Scientist: The target is a PadR family transcriptional regulator from Bacillota.

Target sequence: MDSQLKRGILNICILQLLKQEDRYGYDIIKILQGLFPDTDESTIYAILRRLNKGGLTEVYYSEKSLGPQRKYYKIVEKGELYLKENIASWNEIVRIFHELEIM

Starting minibinder: NRLIKILTKMTAIIEKVLDKLDDRIDRLIDRINNTDDKKEKAKLKTKIKIIEAIEDRLDKIAFKLLIRSEELIDAQ

All structures and binding outcomes here are computed predictions, not measurements.

What does D23N do in the binder's first helix?

Colleague: Predicted affinity falls. Asp23 forms a salt bridge with target Lys53, whereas neutral asparagine offers only a hydrogen bond. Binder Asp19 also loses its bridge to target Arg49, so weaker charge pairing is the likely cost.

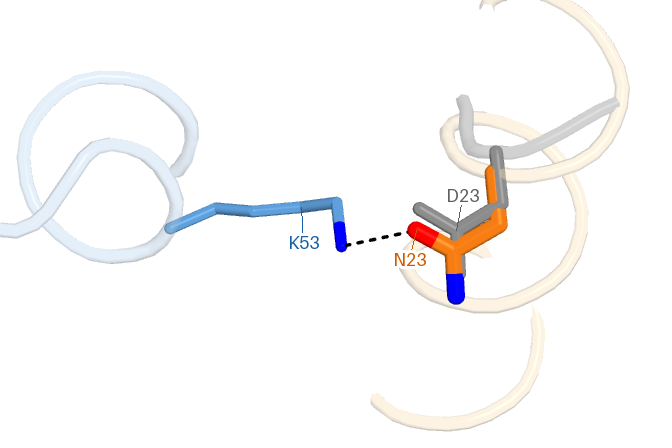
D23N beside target Lys53, with the old side chain gray, the new one orange and target residues blue. These views use one predicted model apiece and draw its polar contacts as dashes; a bond that most other predictions lack is treated as absent in the text.

Scientist: What about D59I+I73L+Q76Y, in the second helix and the tail?

Colleague: Predicted affinity decreases sharply. Ile59 rests against target Ser42, Tyr45 and Ala46 but cannot keep aspartate's salt bridge to Arg49. Leu73 still meets target Arg70, while Tyr76 gives up glutamine's contact with target Pro68. The mutations' separate costs are unknown.

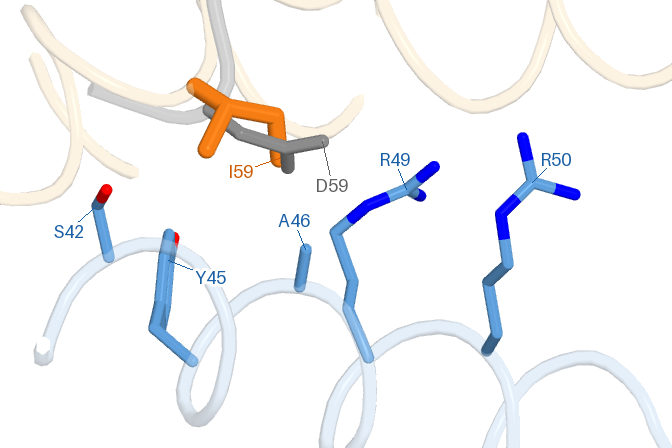
D59I with target Ser42, Tyr45, Ala46, Arg49 and Arg50.

Scientist: And D19E, in the first helix?

Colleague: The predicted effect is negative. Glutamate still touches target Lys53, but aspartate's bridge to Arg49 disappears. The charge is the same, so the longer side chain probably misplaces it.

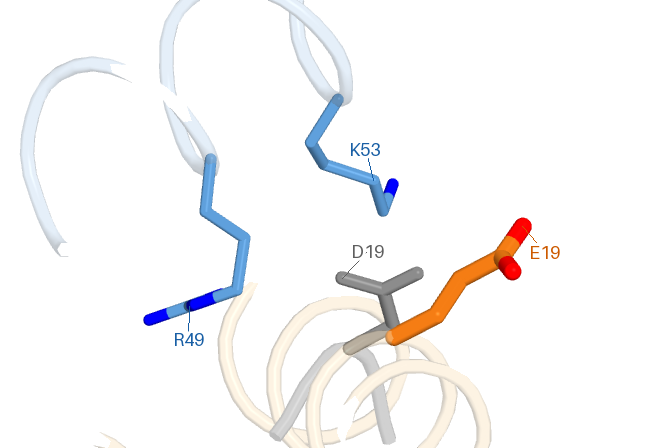
D19E with target Arg49 and Lys53.

Scientist: How does F63E fare in the second helix?

Colleague: Predicted affinity falls steeply, and the binder has no reliable placement. Phe63 lies against target Ile29, Glu41, Ser42 and Tyr45. Glutamate presumably loses that ring packing and brings negative charge near Glu41.

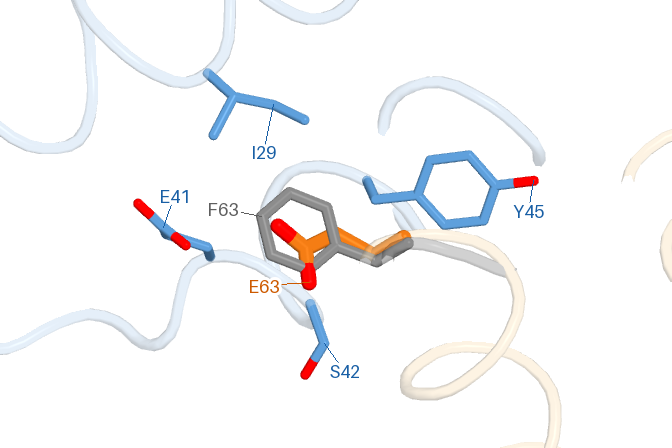
F63E with target Ile29, Glu41, Ser42 and Tyr45.

Scientist: What happens with D59Y alone?

Colleague: The predicted effect is strongly negative, leaving the binding geometry uncertain. Asp59 sits against target Ala46 and pairs with Arg49. Tyrosine removes the charge and adds bulk, and either could matter.

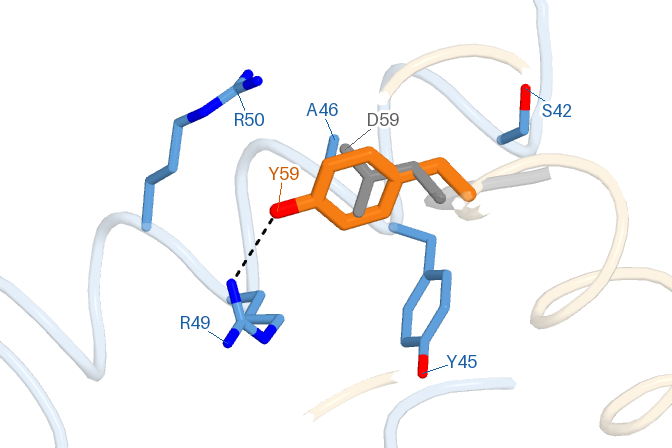
D59Y with target Ser42, Tyr45, Ala46, Arg49 and Arg50.

Scientist: And L18A, back in the first helix?

Colleague: Predicted affinity rises, making this design the incumbent. Alanine touches target Arg49 as leucine does, and binder Glu55 gains a salt bridge to that arginine. The smaller side chain may give Arg49 room to reach the surrounding acids.

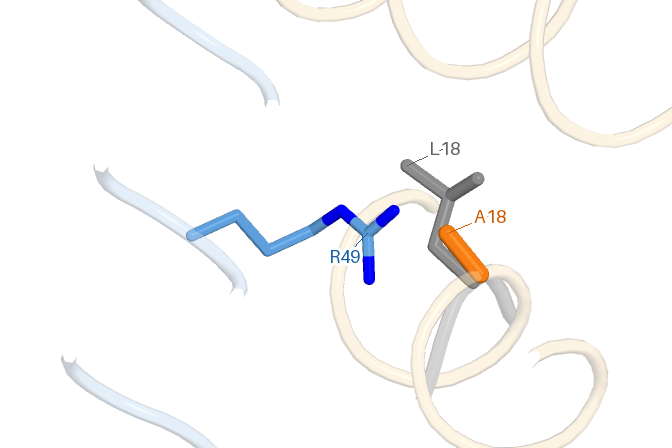
L18A beside target Arg49.

Scientist: With Ala18 in place, what does T11F+E15Q+D59Q do?

Colleague: Predicted affinity decreases greatly, and no dependable arrangement emerges. In the incumbent, Thr11 only grazes target Tyr45. Glu15 hydrogen-bonds to that tyrosine and pairs with target Lys71, while Asp59 pairs with Arg49. Neutralizing these acids is a plausible cause, though the added ring could contribute.

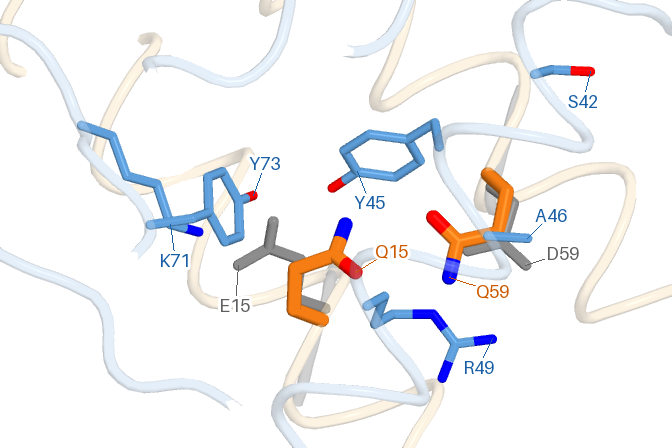
E15Q and D59Q, overlaid on the earlier design's pose, with target Ser42, Tyr45, Ala46, Arg49, Lys71 and Tyr73.

Scientist: What about D19P+E55A+I73V?

Colleague: Predicted affinity falls a long way, again without a trustworthy pose. The mutations remove Asp19's bridge to target Arg49 and Glu55's bridges to Arg49 and Arg50, and shorten Ile73 beside target Pro68 and Arg70. Proline may also distort the first helix.

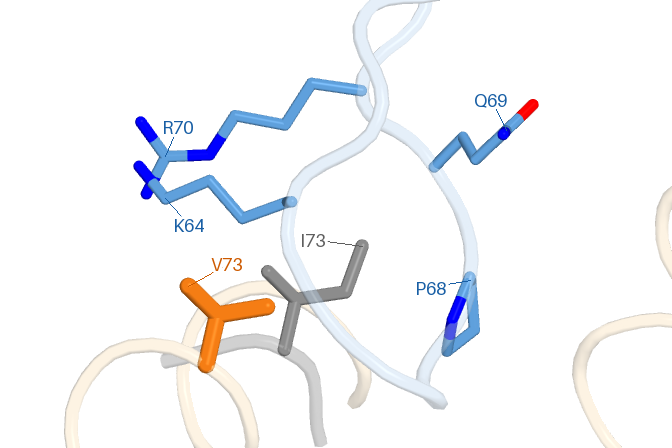
I73V with target Lys64, Pro68, Gln69 and Arg70.

Scientist: And I4F+A18D+D19E, all in the first helix?

Colleague: The predicted effect is heavily negative. Phe4 meets target Gln69 instead of Pro68. Asp18 gains a bridge to target Arg49 and binder Asp26 to Lys53, but binder positions 19 and 55 lose theirs to Arg49. Binder Thr8 and Glu15 also stop packing against target Tyr61 and Tyr45, respectively. The new charge pairs apparently cannot compensate.

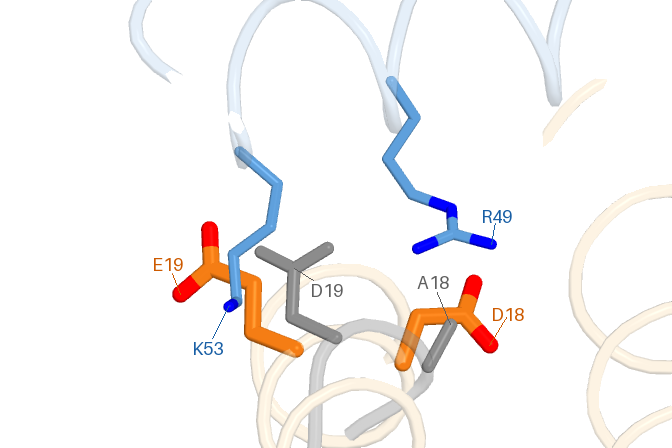
D19E and A18D with target Arg49 and Lys53.

Scientist: How does T8Y+D26E+E55I compare?

Colleague: Predicted affinity increases, and this becomes the incumbent. Where Thr8 meets only target Tyr61, Tyr8 also lies against Arg70 and Lys71 and hydrogen-bonds to Lys71's backbone. Glu26 brushes target Lys53, where aspartate has no stable contact. Ile55 only skims Arg49 and Arg50, giving up glutamate's bridges. Tyrosine's reach along the target's strands could explain the gain, but it is not isolated.

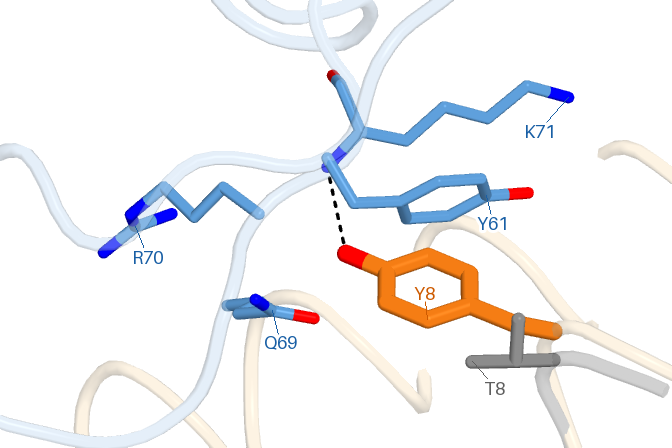
T8Y with target Tyr61, Gln69, Arg70 and Lys71.

Scientist: From there, what does F63N+E70F+I73D do to the second helix?

Colleague: Predicted affinity decreases markedly. Asn63 lacks phenylalanine's contact with target Ile29. Phe70 keeps touching target Tyr24 and Tyr26 but cannot pair with Arg70. Asp73 gains a bridge to that arginine while binder Asp74 loses its own, and Tyr8 shifts from target Lys71 to Gln69. Lost packing and rearranged charges may both count.

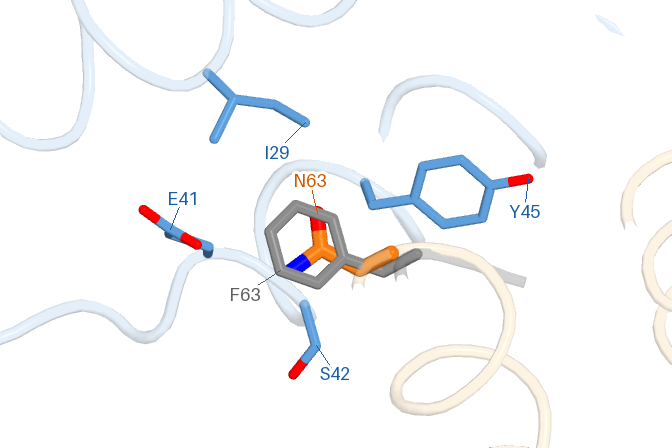
F63N with target Ile29, Glu41, Ser42 and Tyr45.

Scientist: What about Y8T+D23N+L66Y?

Colleague: Predicted affinity is essentially unchanged, so the incumbent stays. Thr8 retains only target Tyr61, and Asn23 trades its Lys53 bridge for a hydrogen bond as binder Glu26 picks up that pairing. Tyr66 keeps leucine's contacts with target Gly25 and Tyr45, reaches Tyr26, and hydrogen-bonds to the Gly25 and Tyr26 backbone. Gains and losses may cancel.

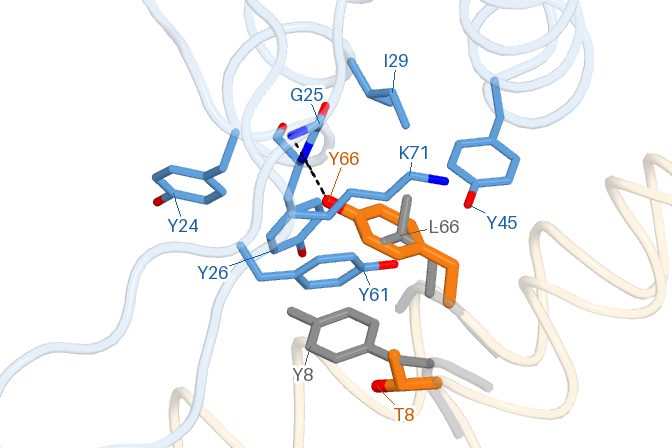
L66Y and Y8T with target Tyr24, Gly25, Tyr26, Ile29, Tyr45, Tyr61 and Lys71.

Scientist: And F63Y?

Colleague: The predicted effect is neutral, so Phe63 remains. Tyrosine preserves the ring's contacts and adds a hydrogen bond to target Glu41 without evident benefit. The ring itself seems to be what matters.

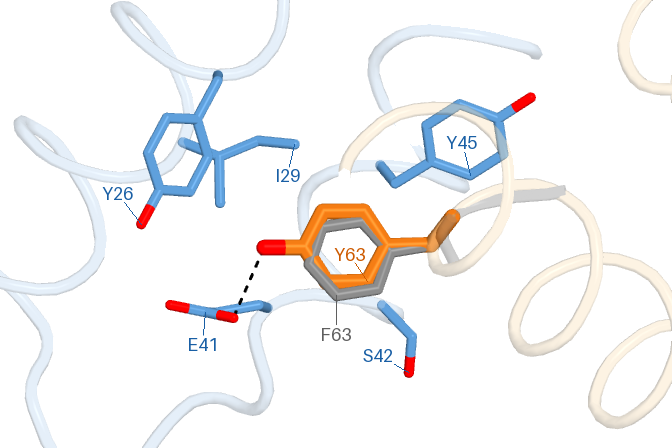
F63Y with target Tyr26, Ile29, Glu41, Ser42 and Tyr45.

Scientist: What does E70V do?

Colleague: Predicted affinity falls. Valine still touches target Tyr24 and Tyr26, but glutamate's bridge to Arg70 is gone. Binder Tyr8 moves from target Lys71 to Gln69, and Leu66 leaves Tyr45, suggesting that the bridge helps position neighboring contacts.

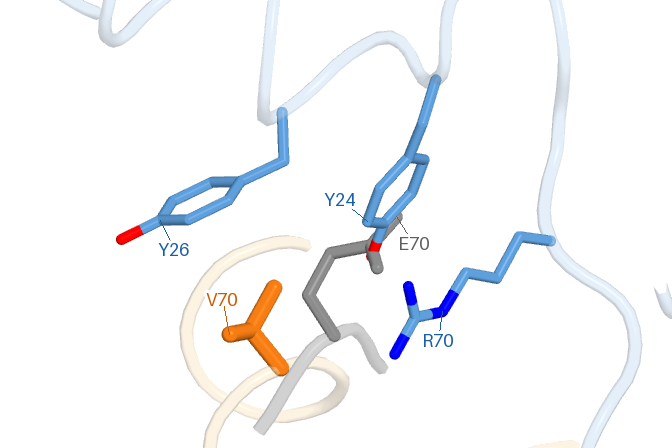
E70V with target Tyr24, Tyr26 and Arg70.

Scientist: And D59G+I67M+D74E, along the second helix?

Colleague: The predicted effect is strongly negative. Met67 and Glu74 preserve contacts with target Tyr26 and Arg70, respectively, but Gly59 loses the Arg49 bridge and scarcely reaches the target. Binder Tyr8 leaves target Lys71, and Glu15 stops packing against Tyr45. Glycine, which can also loosen a helix, is the likeliest cause.

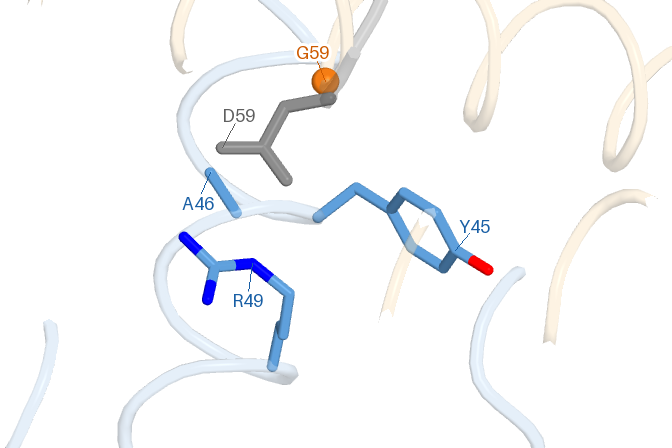
D59G with target Tyr45, Ala46 and Arg49.

Scientist: What happens with D23K+D59F+E70Q?

Colleague: Predicted affinity decreases steeply, with no convincing docking arrangement. These mutations remove the acids paired with target Lys53, Arg49 and Arg70, and the new lysine may repel Lys53. That fits a target surface that prefers negative charge.

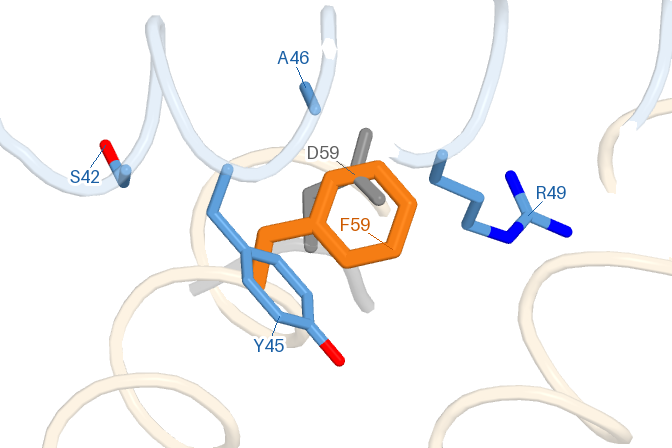
D59F with target Ser42, Tyr45, Ala46 and Arg49.

Scientist: And I73A, near the second helix's end?

Colleague: Predicted affinity holds about level, and the incumbent stands. Alanine keeps touching target Arg70 but loses Pro68, while binder Phe63 gains contact with target Tyr26. Isoleucine's bulk appears dispensable here.

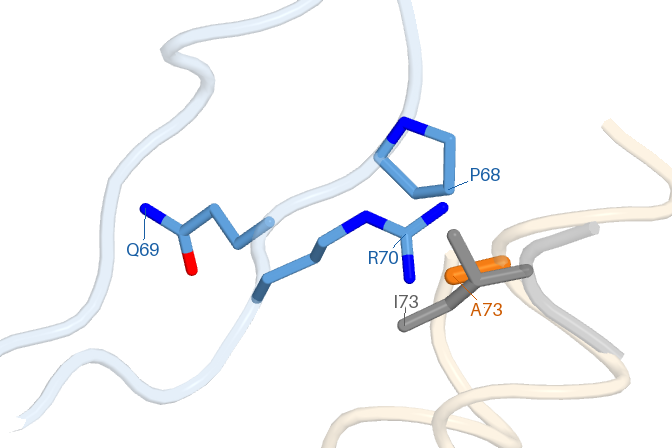
I73A with target Pro68, Gln69 and Arg70.

Scientist: Which design is best overall?

Colleague: The one carrying T8Y+L18A+D26E+E55I. Its predicted affinity is far above the start's, and its modelled interface is confident.

Final sequence: NRLIKILYKMTAIIEKVADKLDDRIERLIDRINNTDDKKEKAKLKTKIKIIEAIIDRLDKIAFKLLIRSEELIDAQ

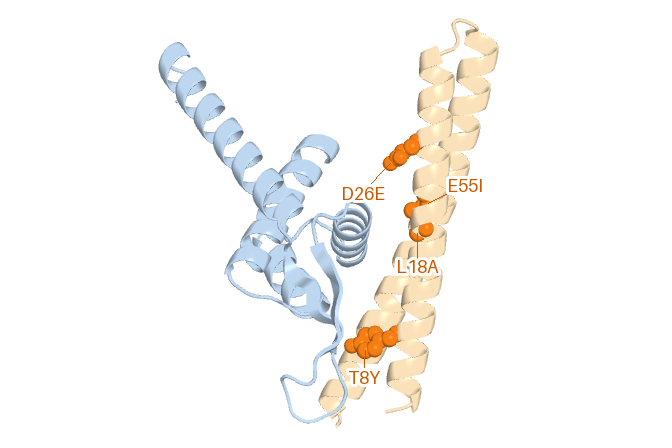
The final complex, with the target pale blue, the binder pale orange and side chains that differ from the start as orange spheres.

Scientist: So what does this target want from a binder?

Colleague: The predictions favor well-placed acids facing its basic residues: binder Asp19 and Asp59 at target Arg49, Asp23 at Lys53, and Glu70 at Arg70. Binder Glu15, Asp22 and Asp74 extend that pattern, though none is tested alone, while Glu55 can be replaced in at least one combination.

They also favor an aromatic ring at binder position 63, against target Ile29 and Tyr45, and small alanine over leucine at 18, beside Arg49. Tyrosine at binder position 8 looks useful along the target's strands, although the evidence comes from combined mutations. Position 73 tolerates a smaller side chain.

They argue against lengthening Asp19, neutralizing Asp23 or Glu70, or putting an acid at 63. Asp59 looks especially worth keeping, since every design that replaces it has much lower predicted affinity.